Q: A tryptophan on a helix stands out in this site on a polymerase nucleotidyl transferase domain-containing protein from Sulfolobaceae.

The target is: MSIIEVLEENKRLRDNYIKNLNFYLDRIKEVVKNIDPSTKIILFGSYIRGNFRPDSDIDVLIITNVSNEFDRLKIYHEVNKAIGNPNPFEIHVINEEEYVSWYSKFLDVYKEV

The starting nanobody is: DVQLVESGGGLVQPGGSLRLSCAASGFIFGIIMMGWFRQAPGKEREFIGAILWRSGKTFYAVSEKGRFTISRDNSKNTLYLQMNSLRPEDTAVYYCAALVLNPDTGKRKQYWGQGTLVTVSS

A model of the two together, with the target as the first chain:
């Protein structure tokens, strides 16, 4: 497969995720809430702002009870397993402290999933 | 541990420009995110913006009107803040901060620099 063919296939895969965004967000929600029912999921970034480009990532913030990097890696793995890889989502797994100290400060337009 | 050292502060006229630097040293391989904050006299510390270290993706405070630009140089482990069209209300101590993964514990810890003073004199 040529580099050009790989890029074209990736564009088609991304388009499918974007067209079916709510379906994939629901899958992400199901997976992460099965791990921690108190988890909050926030969609933010260019998609919500309305300046989304075809090559833009879809930023998803997962606020959950994690205390170490292994807990975070498990969530990344389960999400990718449920929705496929590669995919256009940029997953940010954080705890409440990180949300208050960093992430909440740059959320301007967002949607809770 | 990570050490953060800001530089580039000083006195500047209204309308002027200044570039702040923040050099990171120590355990730099764990850096997740770096950012800029400022604190004016008698005010609470204010977020300016942040950069995800590996991807280079930037985020800015909602109040930011496009006068400030965050960038980084991975080869020098240095964070930058380009400040343009400076106003007297930009007078503050500017702080660099980093969110760093500790590989031994798996926990993330926030580190702060000592700050650099920017004075915009009317």
């Amino acid at each position: 497969m040529s580099i050009i063919e790989v890029l074209e296939e990736n564009k088609r895969l991304r388009d499918n995720y974007i067209k079916n965004l709510n379906f994939y967000l629901d899958r992400i929600k199901e997976v992460v809430k099965n791990i921690d029912p108190s988890t909050k999921i926030i969609l933010f970034g260019s998609y919500i702002r309305g300046n989304f480009r075809p090559d833009s990532d879809i930023d998803v913030l997962i606020i959950t009870n994690v205390s170490n990097e292994f807990d975070r890696l498990k969530i990344y793995h389960e999400v990718n397993k449920a929705i496929g890889n590669p995919n256009p989502f940029e997953i940010h797994v954080i705890n409440e402290e990180e949300y208050v100290s960093w992430y909440s400060k740059f959320l301007d337009v967002y949607k809770e999933v | 541990d990570v050490q953060l050292v800001e530089s580039g502060g000083g006195l500047v006229q209204p309308g002027g420009s200044l570039r702040l630097s923040c050099a990171a040293s120590g355990f730099i391989f764990g850096i997740i995110m770096m950012g800029w904050f400022r604190q004016a006299p008698g005010k609470e510390r204010e977020f300016i913006g942040a950069i995800l270290w590996r991807s280079g993706k930037t985020f800015y405070a909602v109040s930011e009107k496009g006068r400030f630009t965050i960038s980084r140089d991975n080869s020098k482990n240095t964070l930058y803040l380009q400040m343009n069209s400076l106003r007297p209300e930009d007078t503050a101590v500017y702080y660099c901060a980093a969110l760093v993964l500790n590989p031994d514990t798996g926990k993330r810890k926030q580190y702060w620099g000592q700050g650099t003073l920017v004075t915009v004199s009317s």

How do they meet?

A: With both chains numbered sequentially, rather than by antibody convention, that tryptophan is target Trp102. Binder Met33, Phe37, Ala50, Ala97, Leu99 and Gln110 surround it, while binder Lys57 and Arg108 pair with acidic target residues. All structures and binding changes here are computed predictions, not laboratory measurements. Each step is compared with the incumbent, the best design so far.

Q: The first step is p.Gly35Ala + p.Arg108Asp. Gly35 in CDR1 grazes target Trp102; Arg108 in CDR3 forms a salt bridge with target Glu69 and lies against the like-charged target Arg72. What happens?

A: Computed binding goes down sharply, and no reliable pose emerges. Aspartate may repel Glu69, or alanine may crowd Trp102; the pair cannot distinguish these.

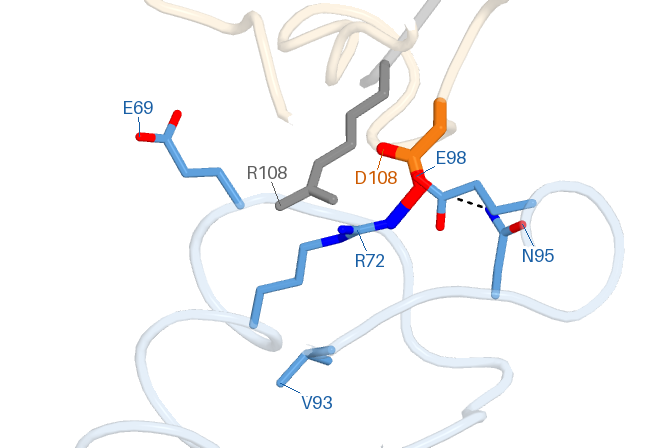
Binder p.Arg108Asp is shown with the old side chain gray, the new one orange, and target residues including Glu69, Arg72 and Glu98 blue. Throughout, dashed lines are the polar contacts of just the one model drawn; some don't hold up in repeat predictions, and the text doesn't count them.

Q: And p.Met34Asp + p.Leu99Asp? Met34 in CDR1 only brushes target Trp102, while Leu99 in CDR3 rests against it.

A: Computed binding goes down, leaving the binder's placement uncertain. Burying charge is costly, so either aspartate could disturb the interface or the fold.

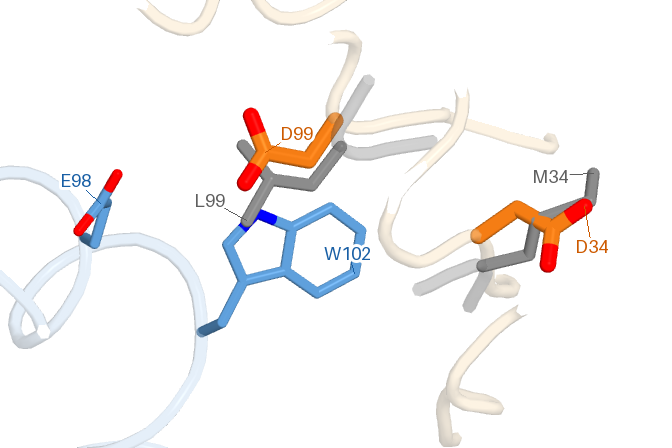
Binder p.Met34Asp + p.Leu99Asp appears with target Glu98 and Trp102.

Q: What about p.Gln110Asp? This CDR3 glutamine lies against target Trp102 and hydrogen-bonds to it.

A: Computed binding goes up greatly, making this the incumbent. Asp110 keeps both interactions, so the contacts alone don't explain the gain. Possibly a charged carboxylate accepts the indole's hydrogen bond better than an amide does.

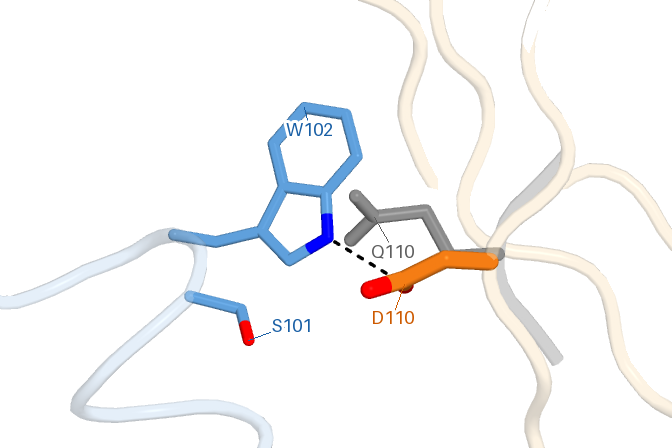
Binder p.Gln110Asp is drawn beside target Ser101 and Trp102.

Q: Next is p.Met33Trp + p.Arg108Asp. Met33 in CDR1 contacts target Trp102 and Tyr103, and Arg108 pairs with target Glu69.

A: Computed binding goes down steeply, without a trustworthy pose. Excess bulk at 33 and reversed charge at 108 are both plausible causes.

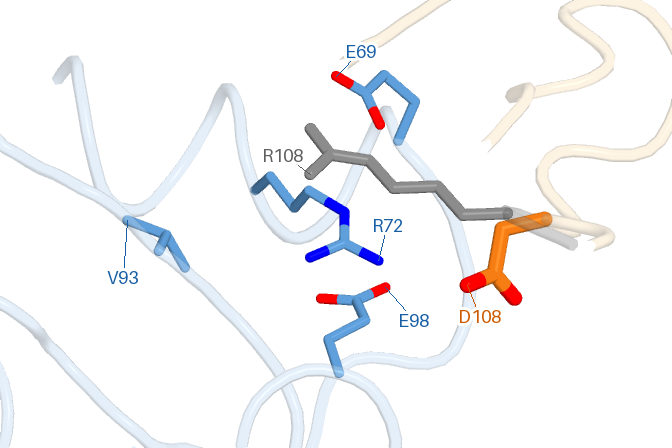
Binder p.Arg108Asp, overlaid on the earlier design's pose, appears with target Glu69, Arg72 and Glu98.

Q: How does p.Arg108Tyr fare alone, replacing the arginine beside target Glu69 and Arg72?

A: It sends computed binding far down, and the new contacts cannot be assigned confidently. This isolates position 108: a large neutral ring apparently cannot replace arginine's flexible reach and salt bridge.

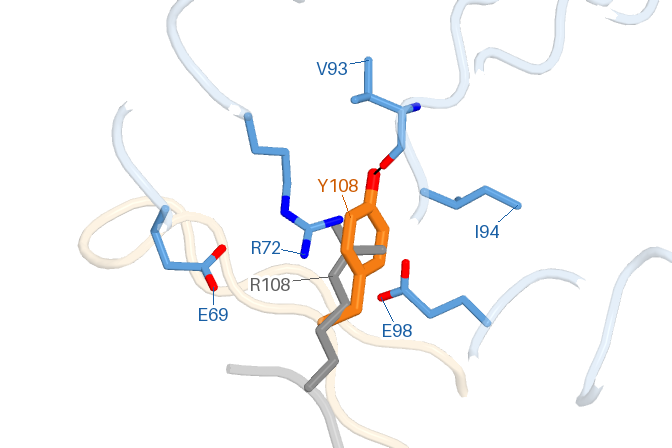
Binder p.Arg108Tyr is shown among target Glu69, Arg72 and Glu98.

Q: And p.Ala98Asp, where the CDR3 alanine makes only glancing contact with target Trp102?

A: Computed binding goes down heavily, with no dependable pose. So faint a contact hardly explains the loss; aspartate may instead unsettle the base of the loop.

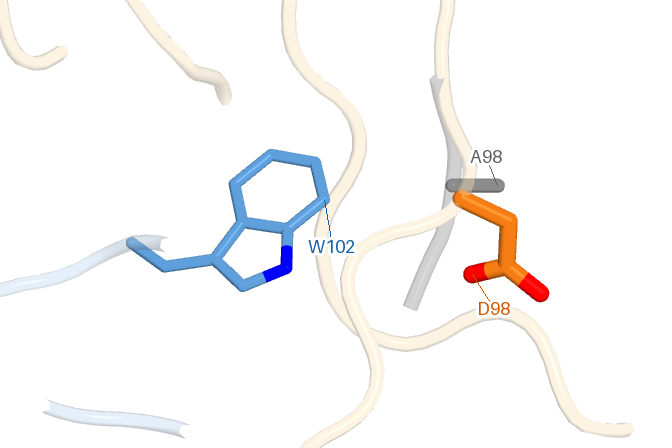
Binder p.Ala98Asp is superimposed on the earlier design's pose, with target Trp102.

Q: Now p.Leu52Met + p.Gly106Asp. Leu52 in CDR2 skims target Glu90, His92 and Tyr103; Gly106 in CDR3 shares a backbone-to-backbone hydrogen bond with target Glu69.

A: Computed binding goes up, and both substitutions join Asp110 in the incumbent. Met52 just brushes His92 and Tyr103. Asp106 keeps the backbone bond, adds a hydrogen bond to Glu69's backbone, and settles against target Asn68 and Glu69. Those additions may help, though neither substitution can be credited separately.

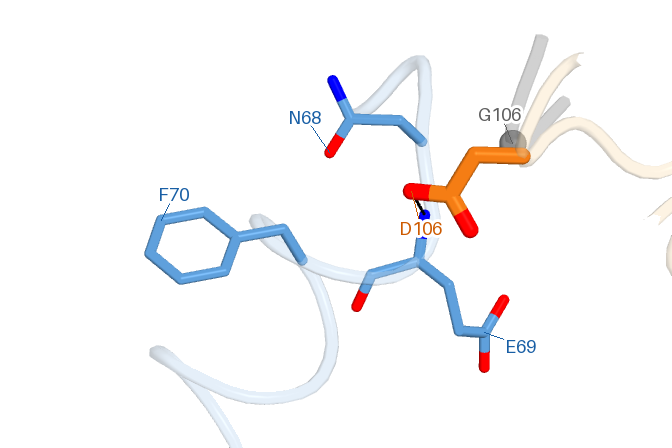
Binder p.Gly106Asp appears with target Asn68, Glu69 and Phe70.

Q: What follows from p.Ala50Tyr + p.Leu101Tyr? Ala50 in CDR2 sits against target Trp102, and Leu101 in CDR3 against target Glu69.

A: Computed binding goes down a long way. Tyr50 meets target Phe106 instead of Trp102. Tyr101 still contacts Glu69, but binder Asp106 no longer packs there. The larger rings probably disrupt a close fit at one or both positions.

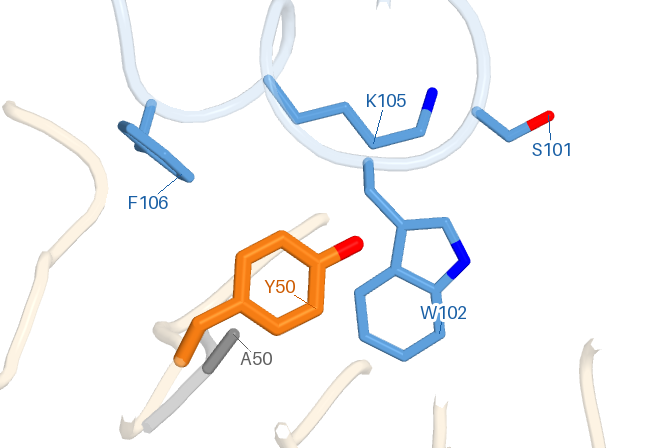
Binder p.Ala50Tyr is drawn with target Trp102, Lys105 and Phe106.

Q: Consider p.Met52Leu + p.Asp106Pro. Met52 grazes target His92 and Tyr103, while Asp106 touches target Asn68 and hydrogen-bonds to target Glu69.

A: Computed binding holds about level, so the incumbent stays. Leu52 remains peripheral. Pro106 retains the backbone-to-backbone bond and lies against target Asn68, Glu69 and Phe70, suggesting that aspartate's extra hydrogen bond is dispensable.

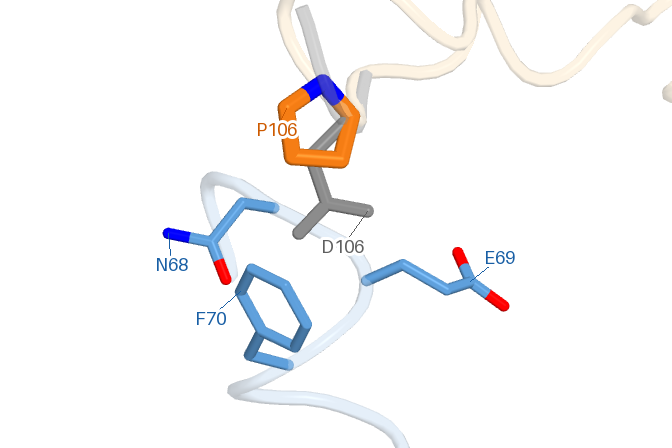
Binder p.Asp106Pro is shown beside target Asn68, Glu69 and Phe70.

Q: What of p.Phe59Ile + p.Ala98Phe? Phe59 in CDR2 nestles against target Phe44 and Phe106, and Ala98 scarcely reaches target Trp102.

A: The pair drives computed binding far down, with no convincing placement of the binder. Isoleucine may fit the aromatic cluster poorly, or phenylalanine may be too large for the base of CDR3.

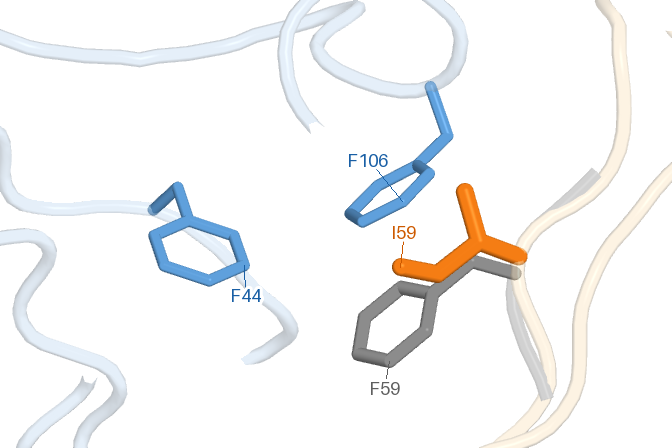
Binder p.Phe59Ile, laid onto the earlier design's pose, appears with target Phe44 and Phe106.

Q: What does p.Arg108Glu do, at the arginine paired with target Glu69?

A: Computed binding goes down drastically, and the pose is unresolved. Glutamate would complement target Arg72, but probably repels target Glu69 and Glu98. Together with the tyrosine result, this suggests the patch favors a positive side chain.

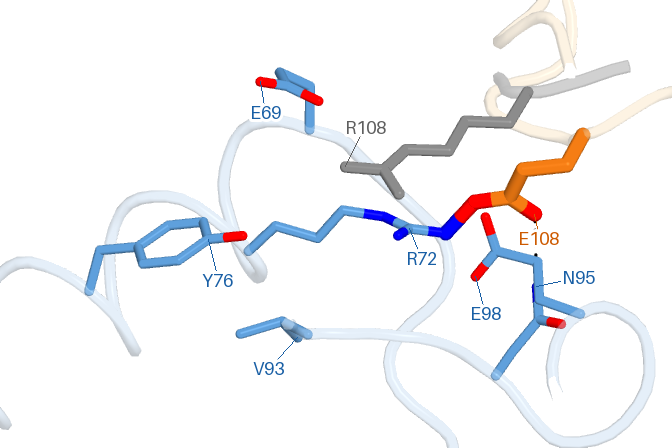
Binder p.Arg108Glu is drawn among target Glu69, Arg72 and Glu98.

Q: And p.Met52Arg + p.Asp106Tyr? Met52 lightly touches target His92 and Tyr103, and Asp106 rests on target Asn68 and Glu69.

A: Here computed binding goes down severely. Yet Arg52 forms a salt bridge with target Glu90, leans on His92 and hydrogen-bonds to Tyr103. Tyr106 keeps the backbone-to-backbone bond but trades aspartate's other contacts for target Phe70. These contacts don't explain the loss, and either substitution could be responsible.

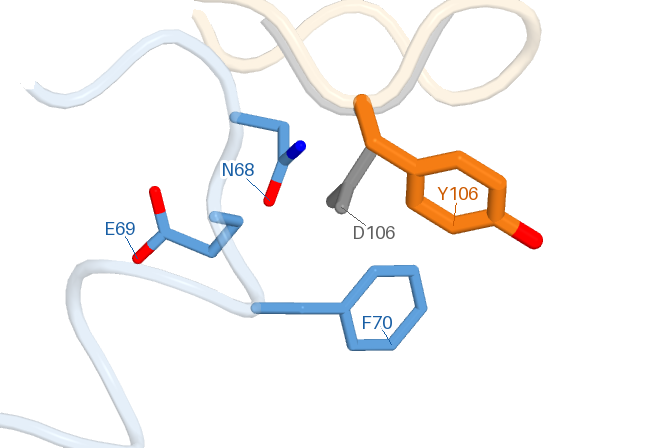
Binder p.Asp106Tyr appears beside target Asn68, Glu69 and Phe70.

Q: How about p.Met33Lys, where methionine lies against target Trp102 and Tyr103?

A: It takes computed binding down by a wide margin. Lys33 still touches Trp102 and hydrogen-bonds to Tyr103. Binder Lys57 gains a salt bridge with target Asp57, while binder Phe37 loses target Lys105. The new bonds probably cannot repay the cost of burying a charge among aromatic rings.

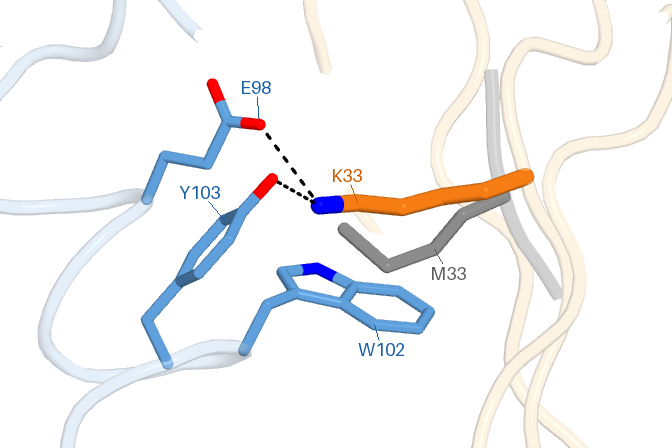
Binder p.Met33Lys is shown with target Glu98, Trp102 and Tyr103.

Q: Take p.Val100Gly + p.Asp106Leu. Val100 in CDR3 has no consistent target contact; Asp106 touches target Asn68 and hydrogen-bonds to target Glu69.

A: Computed binding goes up, and the incumbent takes both substitutions. Gly100 also makes no lasting contact, and Leu106 merely grazes Glu69, but binder Leu99 now reaches target Glu98. Perhaps the loop settles differently, though the two effects cannot be separated.

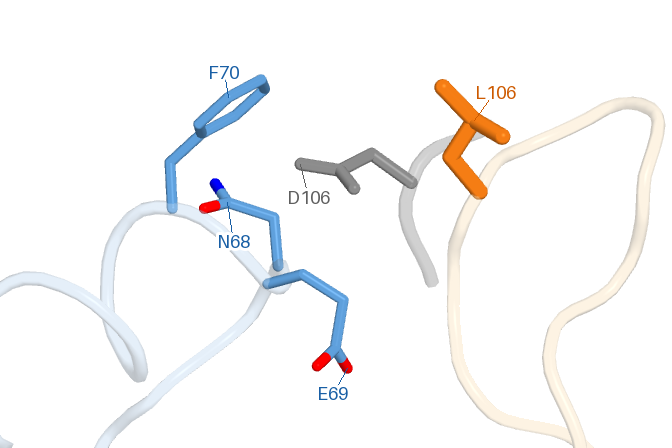
Binder p.Asp106Leu is drawn with target Asn68, Glu69 and Phe70.

Q: What does p.Met33Lys do in this incumbent, where methionine still contacts target Trp102 and Tyr103?

A: Again, computed binding goes down sharply. Lys33 touches both rings and hydrogen-bonds to Tyr103, and binder Phe37 once more loses target Lys105. The repeat supports a preference for a nonpolar side chain here.

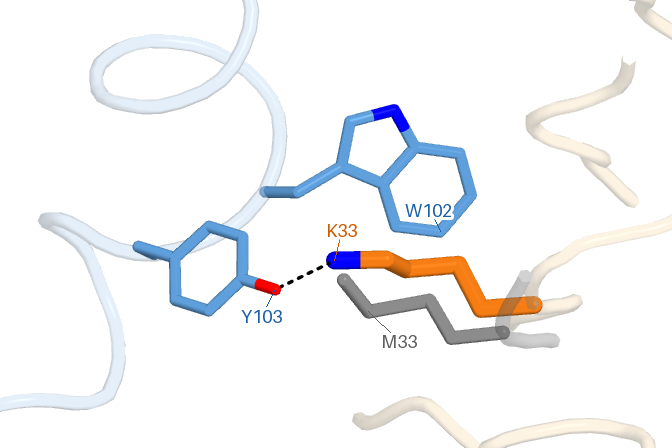
Binder p.Met33Lys appears beside target Trp102 and Tyr103.

Q: And p.Gly35Phe, at the glycine that skims target Trp102?

A: That brings computed binding down steeply. Binder Phe35 and Trp112 now meet Trp102, and binder Leu106 gains a backbone bond with target Glu69. However, binder Met33 and Ala50 lose Trp102, and binder Leu99 loses target Glu98. The added ring probably fills space that the target's tryptophan needs.

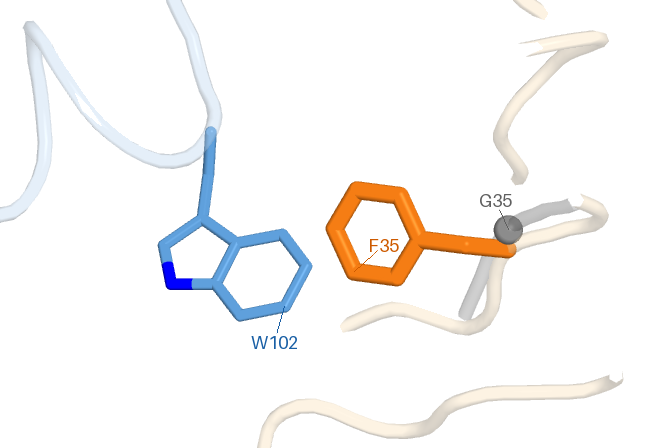
Binder p.Gly35Phe is shown with target Trp102.

Q: Which design is best overall?

A: The one carrying p.Leu52Met + p.Val100Gly + p.Gly106Leu + p.Gln110Asp. Its computed binding is far above the start's, and its interface is confidently predicted.

Its sequence is: DVQLVESGGGLVQPGGSLRLSCAASGFIFGIIMMGWFRQAPGKEREFIGAIMWRSGKTFYAVSEKGRFTISRDNSKNTLYLQMNSLRPEDTAVYYCAALGLNPDTLKRKDYWGQGTLVTVSS

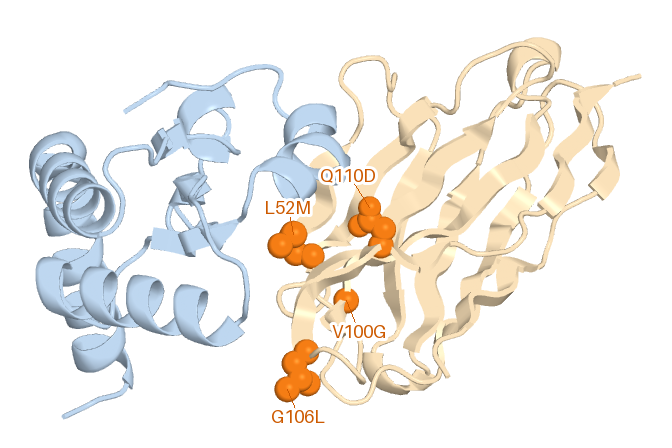
The whole complex is shown with the target pale blue, the binder pale orange, and side chains that differ from the start as orange spheres.

Q: What does this target want from a binder?

A: The predictions favor a mostly nonpolar pocket for target Trp102, lined by binder Met33, Phe37, Ala50, Ala97 and Leu99, with Gly35 leaving room and Asp110 accepting a hydrogen bond. Binder Phe47 and Phe59 supply aromatic contacts with target Phe106. Long positive side chains suit the acidic flanks: binder Lys57 pairs with target Asp59 and Glu90, and binder Arg108 with target Glu69 and Glu98. Binder position 106 appears to accept several kinds of residue. The predictions argue against replacing Arg108, putting charge at binder position 33 or 98, and crowding the tryptophan's pocket with large rings.